# Mutating a nanobody against a Uma2 family endonuclease

The target is a Uma2 family endonuclease, or possibly one domain of it, from an unclassified Microcoleus.

Target sequence: MPYSANLKFRCVRPDSTVDFDRDVKVPNYARSGIQEVWLWDLEENCLEVYRQPTINGYTSIQKFERGQQISPLAFPDFVVSIDLILG

Starting nanobody: QVQLQESGGGLVQPGGSLRLSCSASGSDFILPIMGWYRQALGKQRELVANIGRGGVTEYIDSVKGRFTISRDNAKNMVYLQMNSLKPEDTAVYFCNALALSRRFGDLGGVYWGQGTQVTVSS

The site includes a target strand around K8, F9 and R10, a hydrophobic patch formed by F75, F78, V80 and L84, and the N-terminal P2 and Y3. Numbering is sequential along each chain, and residues below belong to the nanobody unless marked as the target's. Every structure and binding effect here is computed, not measured. Each trial is compared with the parent, the best design so far.

1. G52 in CDR2 only grazes target L84. What does G52->F do? Result: The variant ranks far lower and cannot be placed reliably on the target. There is probably no room for a ring.

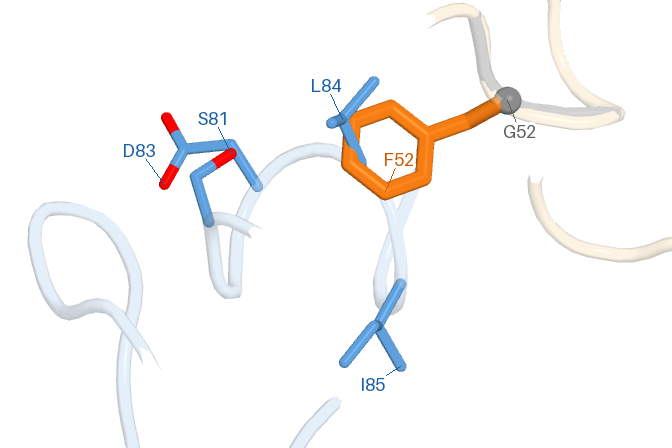
G52->F on the parent's pose near target L84 and I85, with the old side chain gray, the new one orange and target residues blue. These views use one predicted model apiece and draw its polar contacts as dashes; some don't hold up in repeat predictions, and the text doesn't count them.

2. F29 in CDR1 has no lasting contact with the target. Does F29->M matter? Result: The rank is essentially unchanged. M29 also stays off the target, which may be why, although D106 loses its salt bridge to target R10.

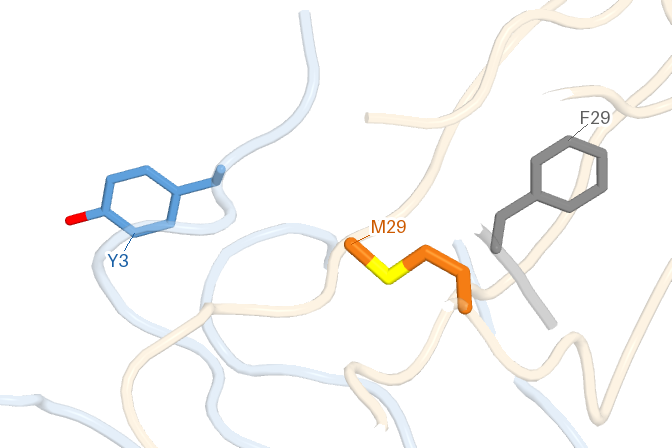
F29->M, shown with target Y3.

3. V110 in CDR3 rests against target F75 and F78. How does V110->Y fare beside these rings? Result: The predicted effect is negative, and no dependable pose emerges. Tyrosine may be too large for the space.

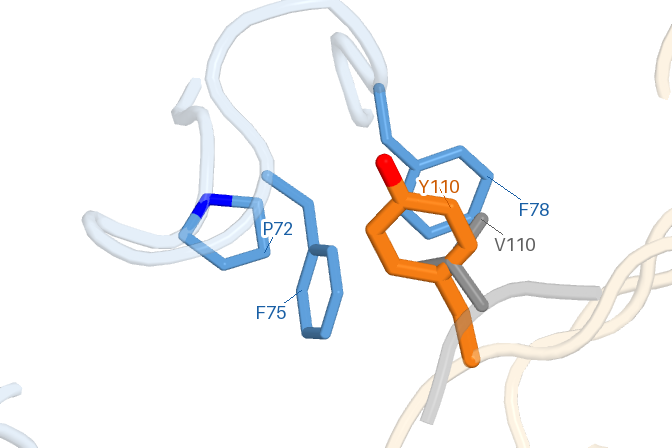
V110->Y with target P72, F75 and F78.

4. I33 in CDR1 touches target V80 and L84. What happens when I33->V removes one carbon? Result: The variant ranks higher and becomes the parent. V33 keeps both contacts and adds target I85. Y37 and N50 gain hydrogen bonds to the backbone of target V79, and R45 forms a salt bridge with target D77. The smaller side chain may let this whole face settle closer.

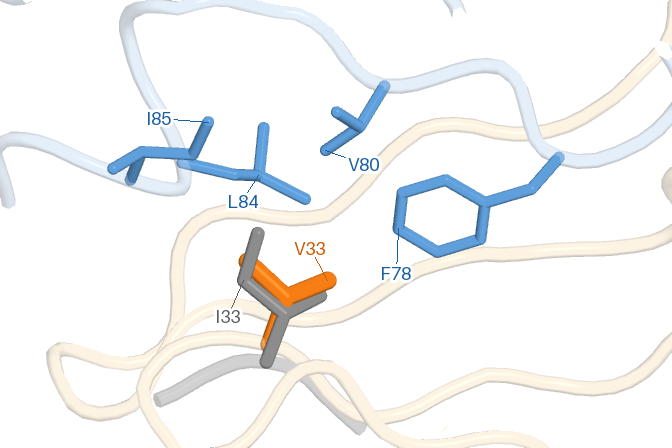
I33->V with target V80, L84 and I85.

5. L107 in CDR3 lies against target K8. Does moving the side chain's branch with L107->I make a difference? Result: The predicted effect is neutral, so leucine stays. I107 also touches target K8, suggesting that either shape serves.

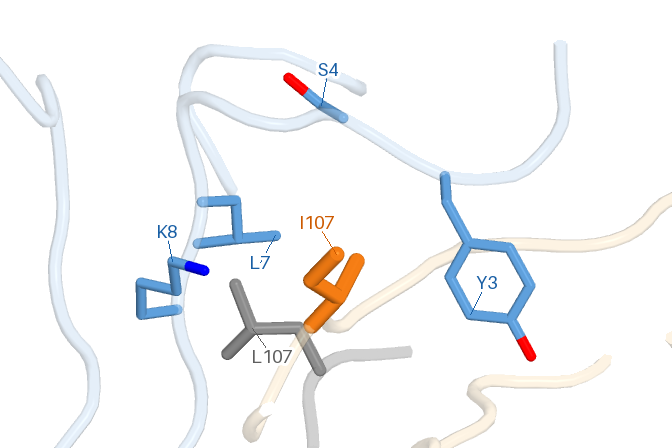
L107->I near target Y3 and K8, with the parent overlaid on the new pose.

6. E58 in CDR2 contacts target L84 and hydrogen bonds to the backbone of target S81. What follows from reversing its charge with E58->R? Result: It ranks level with the parent and is not kept. R58 still touches both residues, which may explain the tolerance, though Y37 and N50 lose their bonds to target V79.

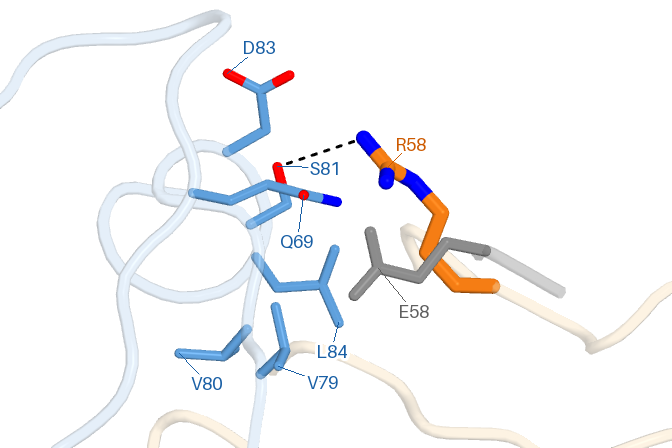
E58->R with target V79, S81 and L84.

7. G52 still only brushes target L84. How does a flexible side chain fare in G52->M? Result: The mutation is computed to be strongly unfavorable, and the pose is uncertain. As with phenylalanine, crowding is the likely cause.

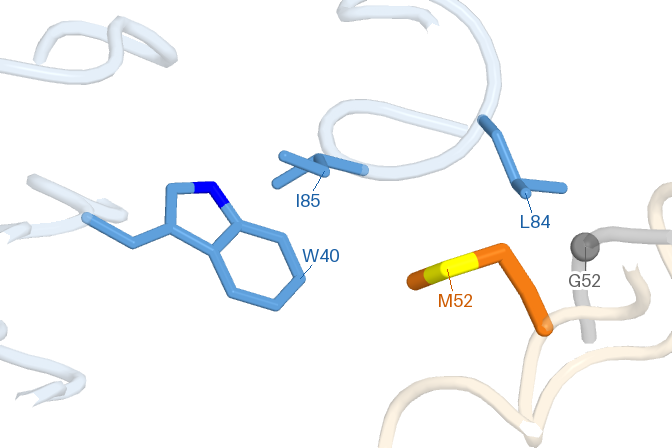
G52->M with target W40, L84 and I85.

8. E58->D keeps the charge but shortens the reach toward target S81 and L84. Does length matter? Result: The rank hardly moves, and glutamate stays. D58 loses the bond to target S81 and only skims target L84, while the bonds to target V79 again disappear. This position seems to contribute little.

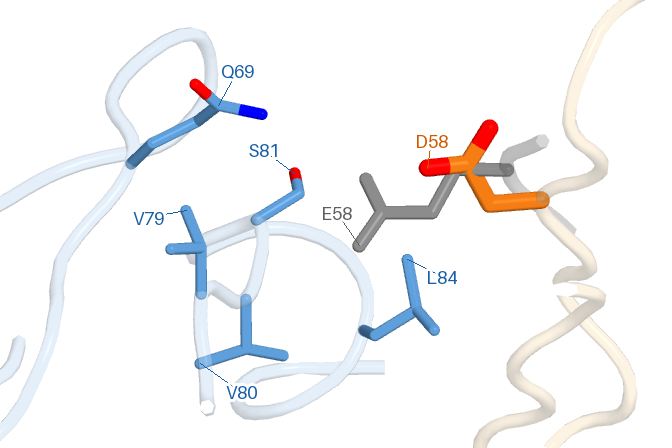
E58->D with target V79, S81 and L84.

9. What if V110->H puts a polar ring where valine meets target F75 and F78? Result: The variant ranks lower. H110 keeps both contacts, but the links from R45 to target D77 and from N50 to target V79 are lost. Histidine may suit this greasy spot poorly and nudge its neighbors away.

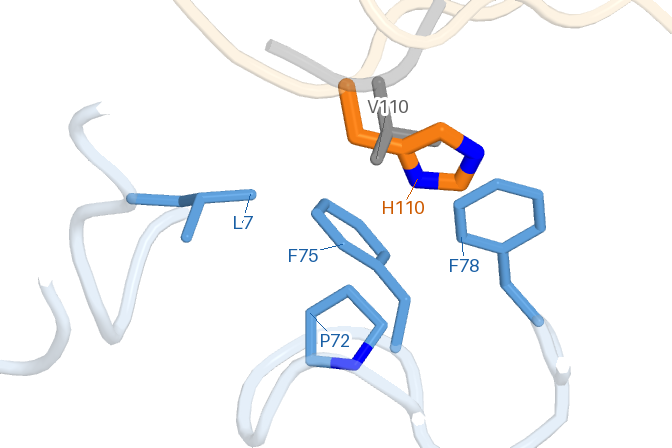
V110->H with target L7, F75 and F78.

10. G52->E brings a charge to where glycine lightly touches target L84. What is the effect? Result: The predicted effect is negative. E52 forms a salt bridge with target K8, but in a different pose, suggesting that the original arrangement cannot house this side chain either.

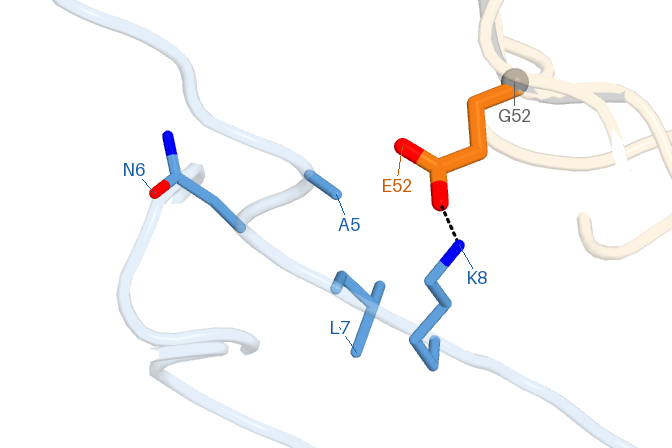
G52->E near target L7 and K8, with the parent overlaid on the new pose.

11. V56 in CDR2 leans on target L84. How does V56->R compare? Result: It is computed to be favorable and joins I33->V in the parent. R56 keeps the contact and hydrogen bonds to the backbone of target D83. That bond apparently outweighs any repulsion from target R66 nearby.

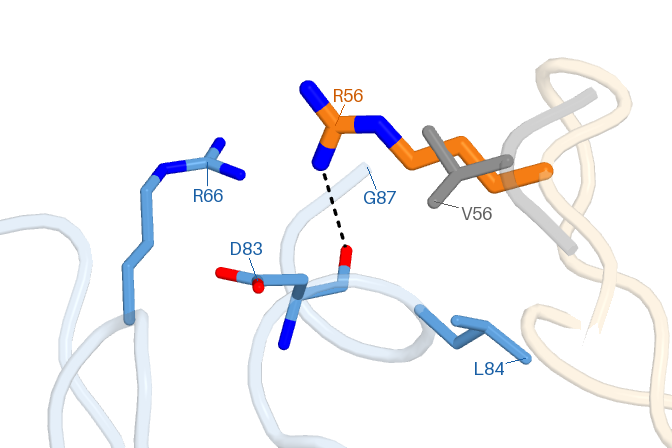
V56->R with target R66, D83 and L84.

12. F104 in CDR3 makes no consistent target contact. What comes of removing its side chain with F104->G? Result: The variant ranks far higher and is the new parent. The G104 backbone hydrogen bonds to target R10, and framework W112 gains packing and a backbone bond with target P2. Glycine probably lets the loop take a shape that fits the target better.

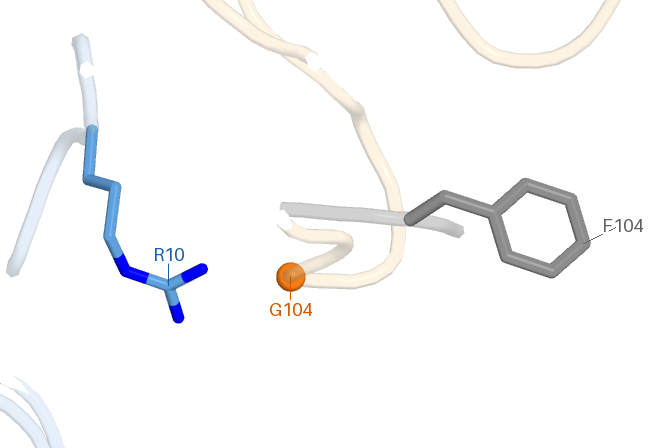
F104->G near target R10, with the parent overlaid on the new pose.

13. V110 now sits against target L7, F75 and F78. What does V110->P do there? Result: The predicted effect is strongly negative. P110 keeps the two rings but loses target L7, and the backbone bond to target F9 passes from G108 to L107. Proline's rigid backbone may pull the loop out of register.

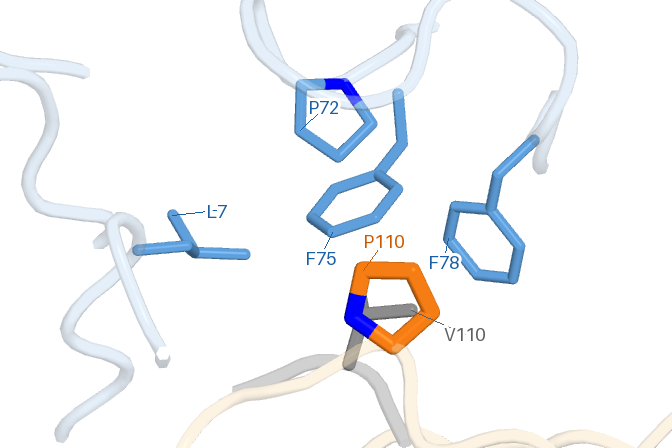
V110->P with target L7, F75 and F78.

14. D106 in CDR3 forms salt bridges with target R10 and K25, and hydrogen bonds with target Y29 and K8. How does the hydrophobic swap D106->I fare? Result: It ranks far lower. I106 packs and pairs its backbone with target F9 instead, which seems a poor trade for the charged network.

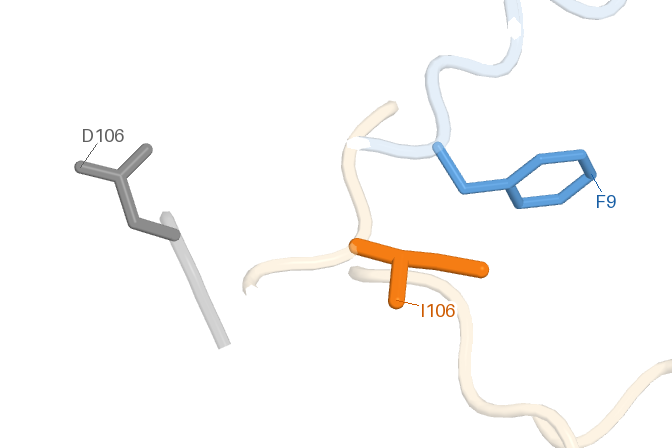
D106->I near target F9, with the parent overlaid on the new pose.

15. Y111 in CDR3 contacts target Y3. Does dropping the hydroxyl with Y111->F change anything? Result: The mutation is computed to be unfavorable. F111 has no stable contact, and the backbone bonds from G108 to target F9 and from W112 to target P2 vanish. The contacts do not reveal why the hydroxyl matters.

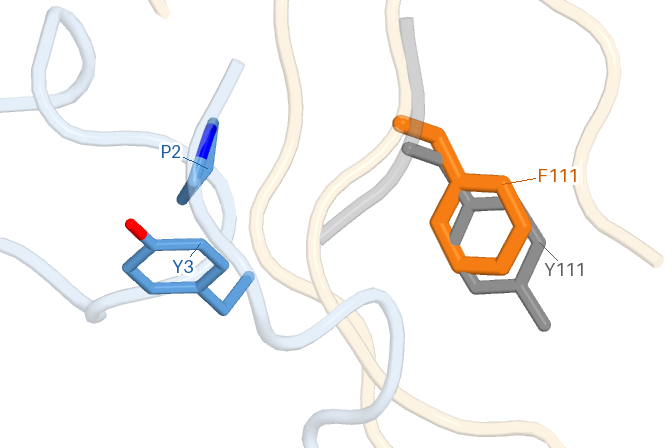
Y111->F with target P2 and Y3.

16. G104 bonds through its backbone to target R10. What happens when G104->E adds an acid near that arginine? Result: The variant ranks much lower. E104 gains a salt bridge with target K25 and a backbone bond to target K8, but positions 104, 105 and 106 lose their bonds to target R10. As with phenylalanine, a side chain here probably hinders the loop's fit.

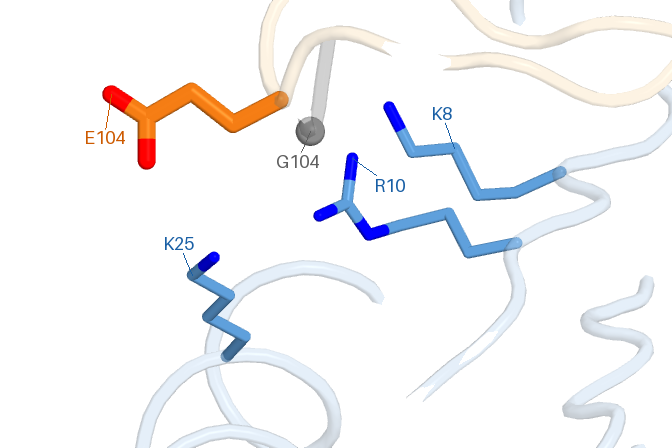
G104->E with target K8, R10 and K25.

17. D106 engages target K8, R10, K25 and Y29. What about D106->Q, which is polar but uncharged? Result: The predicted effect is large and negative. Q106 touches target R10 and pairs its backbone with target F9, but both salt bridges are gone. Together with isoleucine, this suggests that the charge matters.

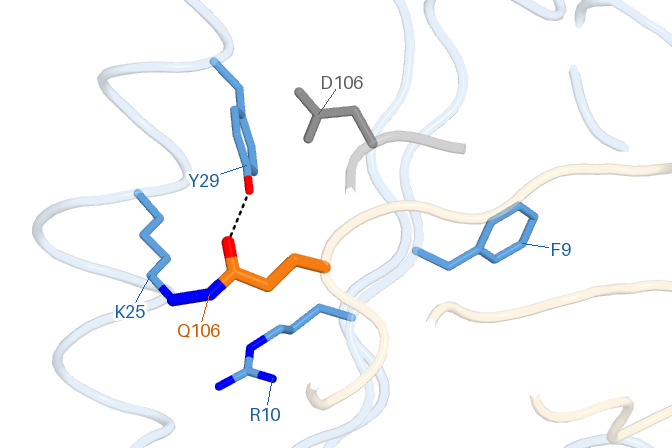
D106->Q near target R10, K25 and Y29, with the parent overlaid on the new pose.

18. L100 in CDR3 nestles among target F9, R10, C11 and W40. How does the larger side chain of L100->F do? Result: It ranks lower. F100 additionally reaches target W38, L47 and I85, but R45, N50 and E58 lose contacts with target D77, V79 and S81, respectively. The ring may gain local packing at the cost of shifting the rest of the nanobody.

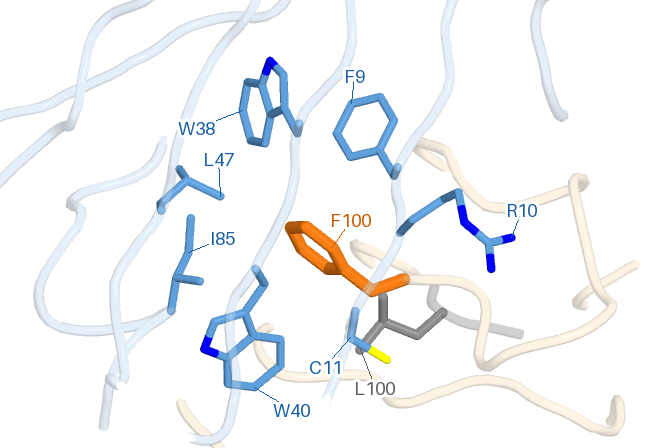
L100->F with target F9, W38, W40 and L47.

The best design is I33->V + V56->R + F104->G. It ranks far higher than the start, and its interface is predicted with confidence.

Final sequence: QVQLQESGGGLVQPGGSLRLSCSASGSDFILPVMGWYRQALGKQRELVANIGRGGRTEYIDSVKGRFTISRDNAKNMVYLQMNSLKPEDTAVYFCNALALSRRGGDLGGVYWGQGTQVTVSS

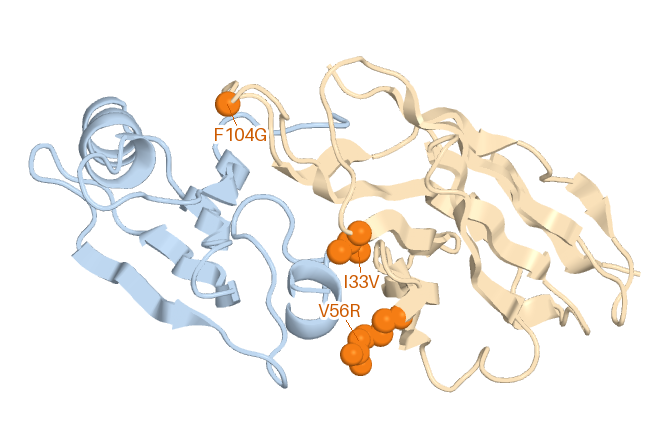
The final complex, with the target pale blue, the nanobody pale orange and the mutated side chains as orange spheres.

Along the target's strand, the predictions favor a CDR3 with glycine at 104, aspartate at 106 to meet target R10, K25 and Y29, and a backbone bond from G108 to target F9. On the hydrophobic surfaces they favor modest aliphatic side chains: valine at 33 and 110, and leucine at 100. Arginine is preferred at 56, beside target D83 and L84, and tyrosine at 111, beside target Y3.

Positions 29, 58 and 107 tolerate the mutations tried. The predictions argue against bulk at 52, rings at 100 or 110, a side chain at 104 and loss of charge at 106, even where the mutation adds contacts of its own.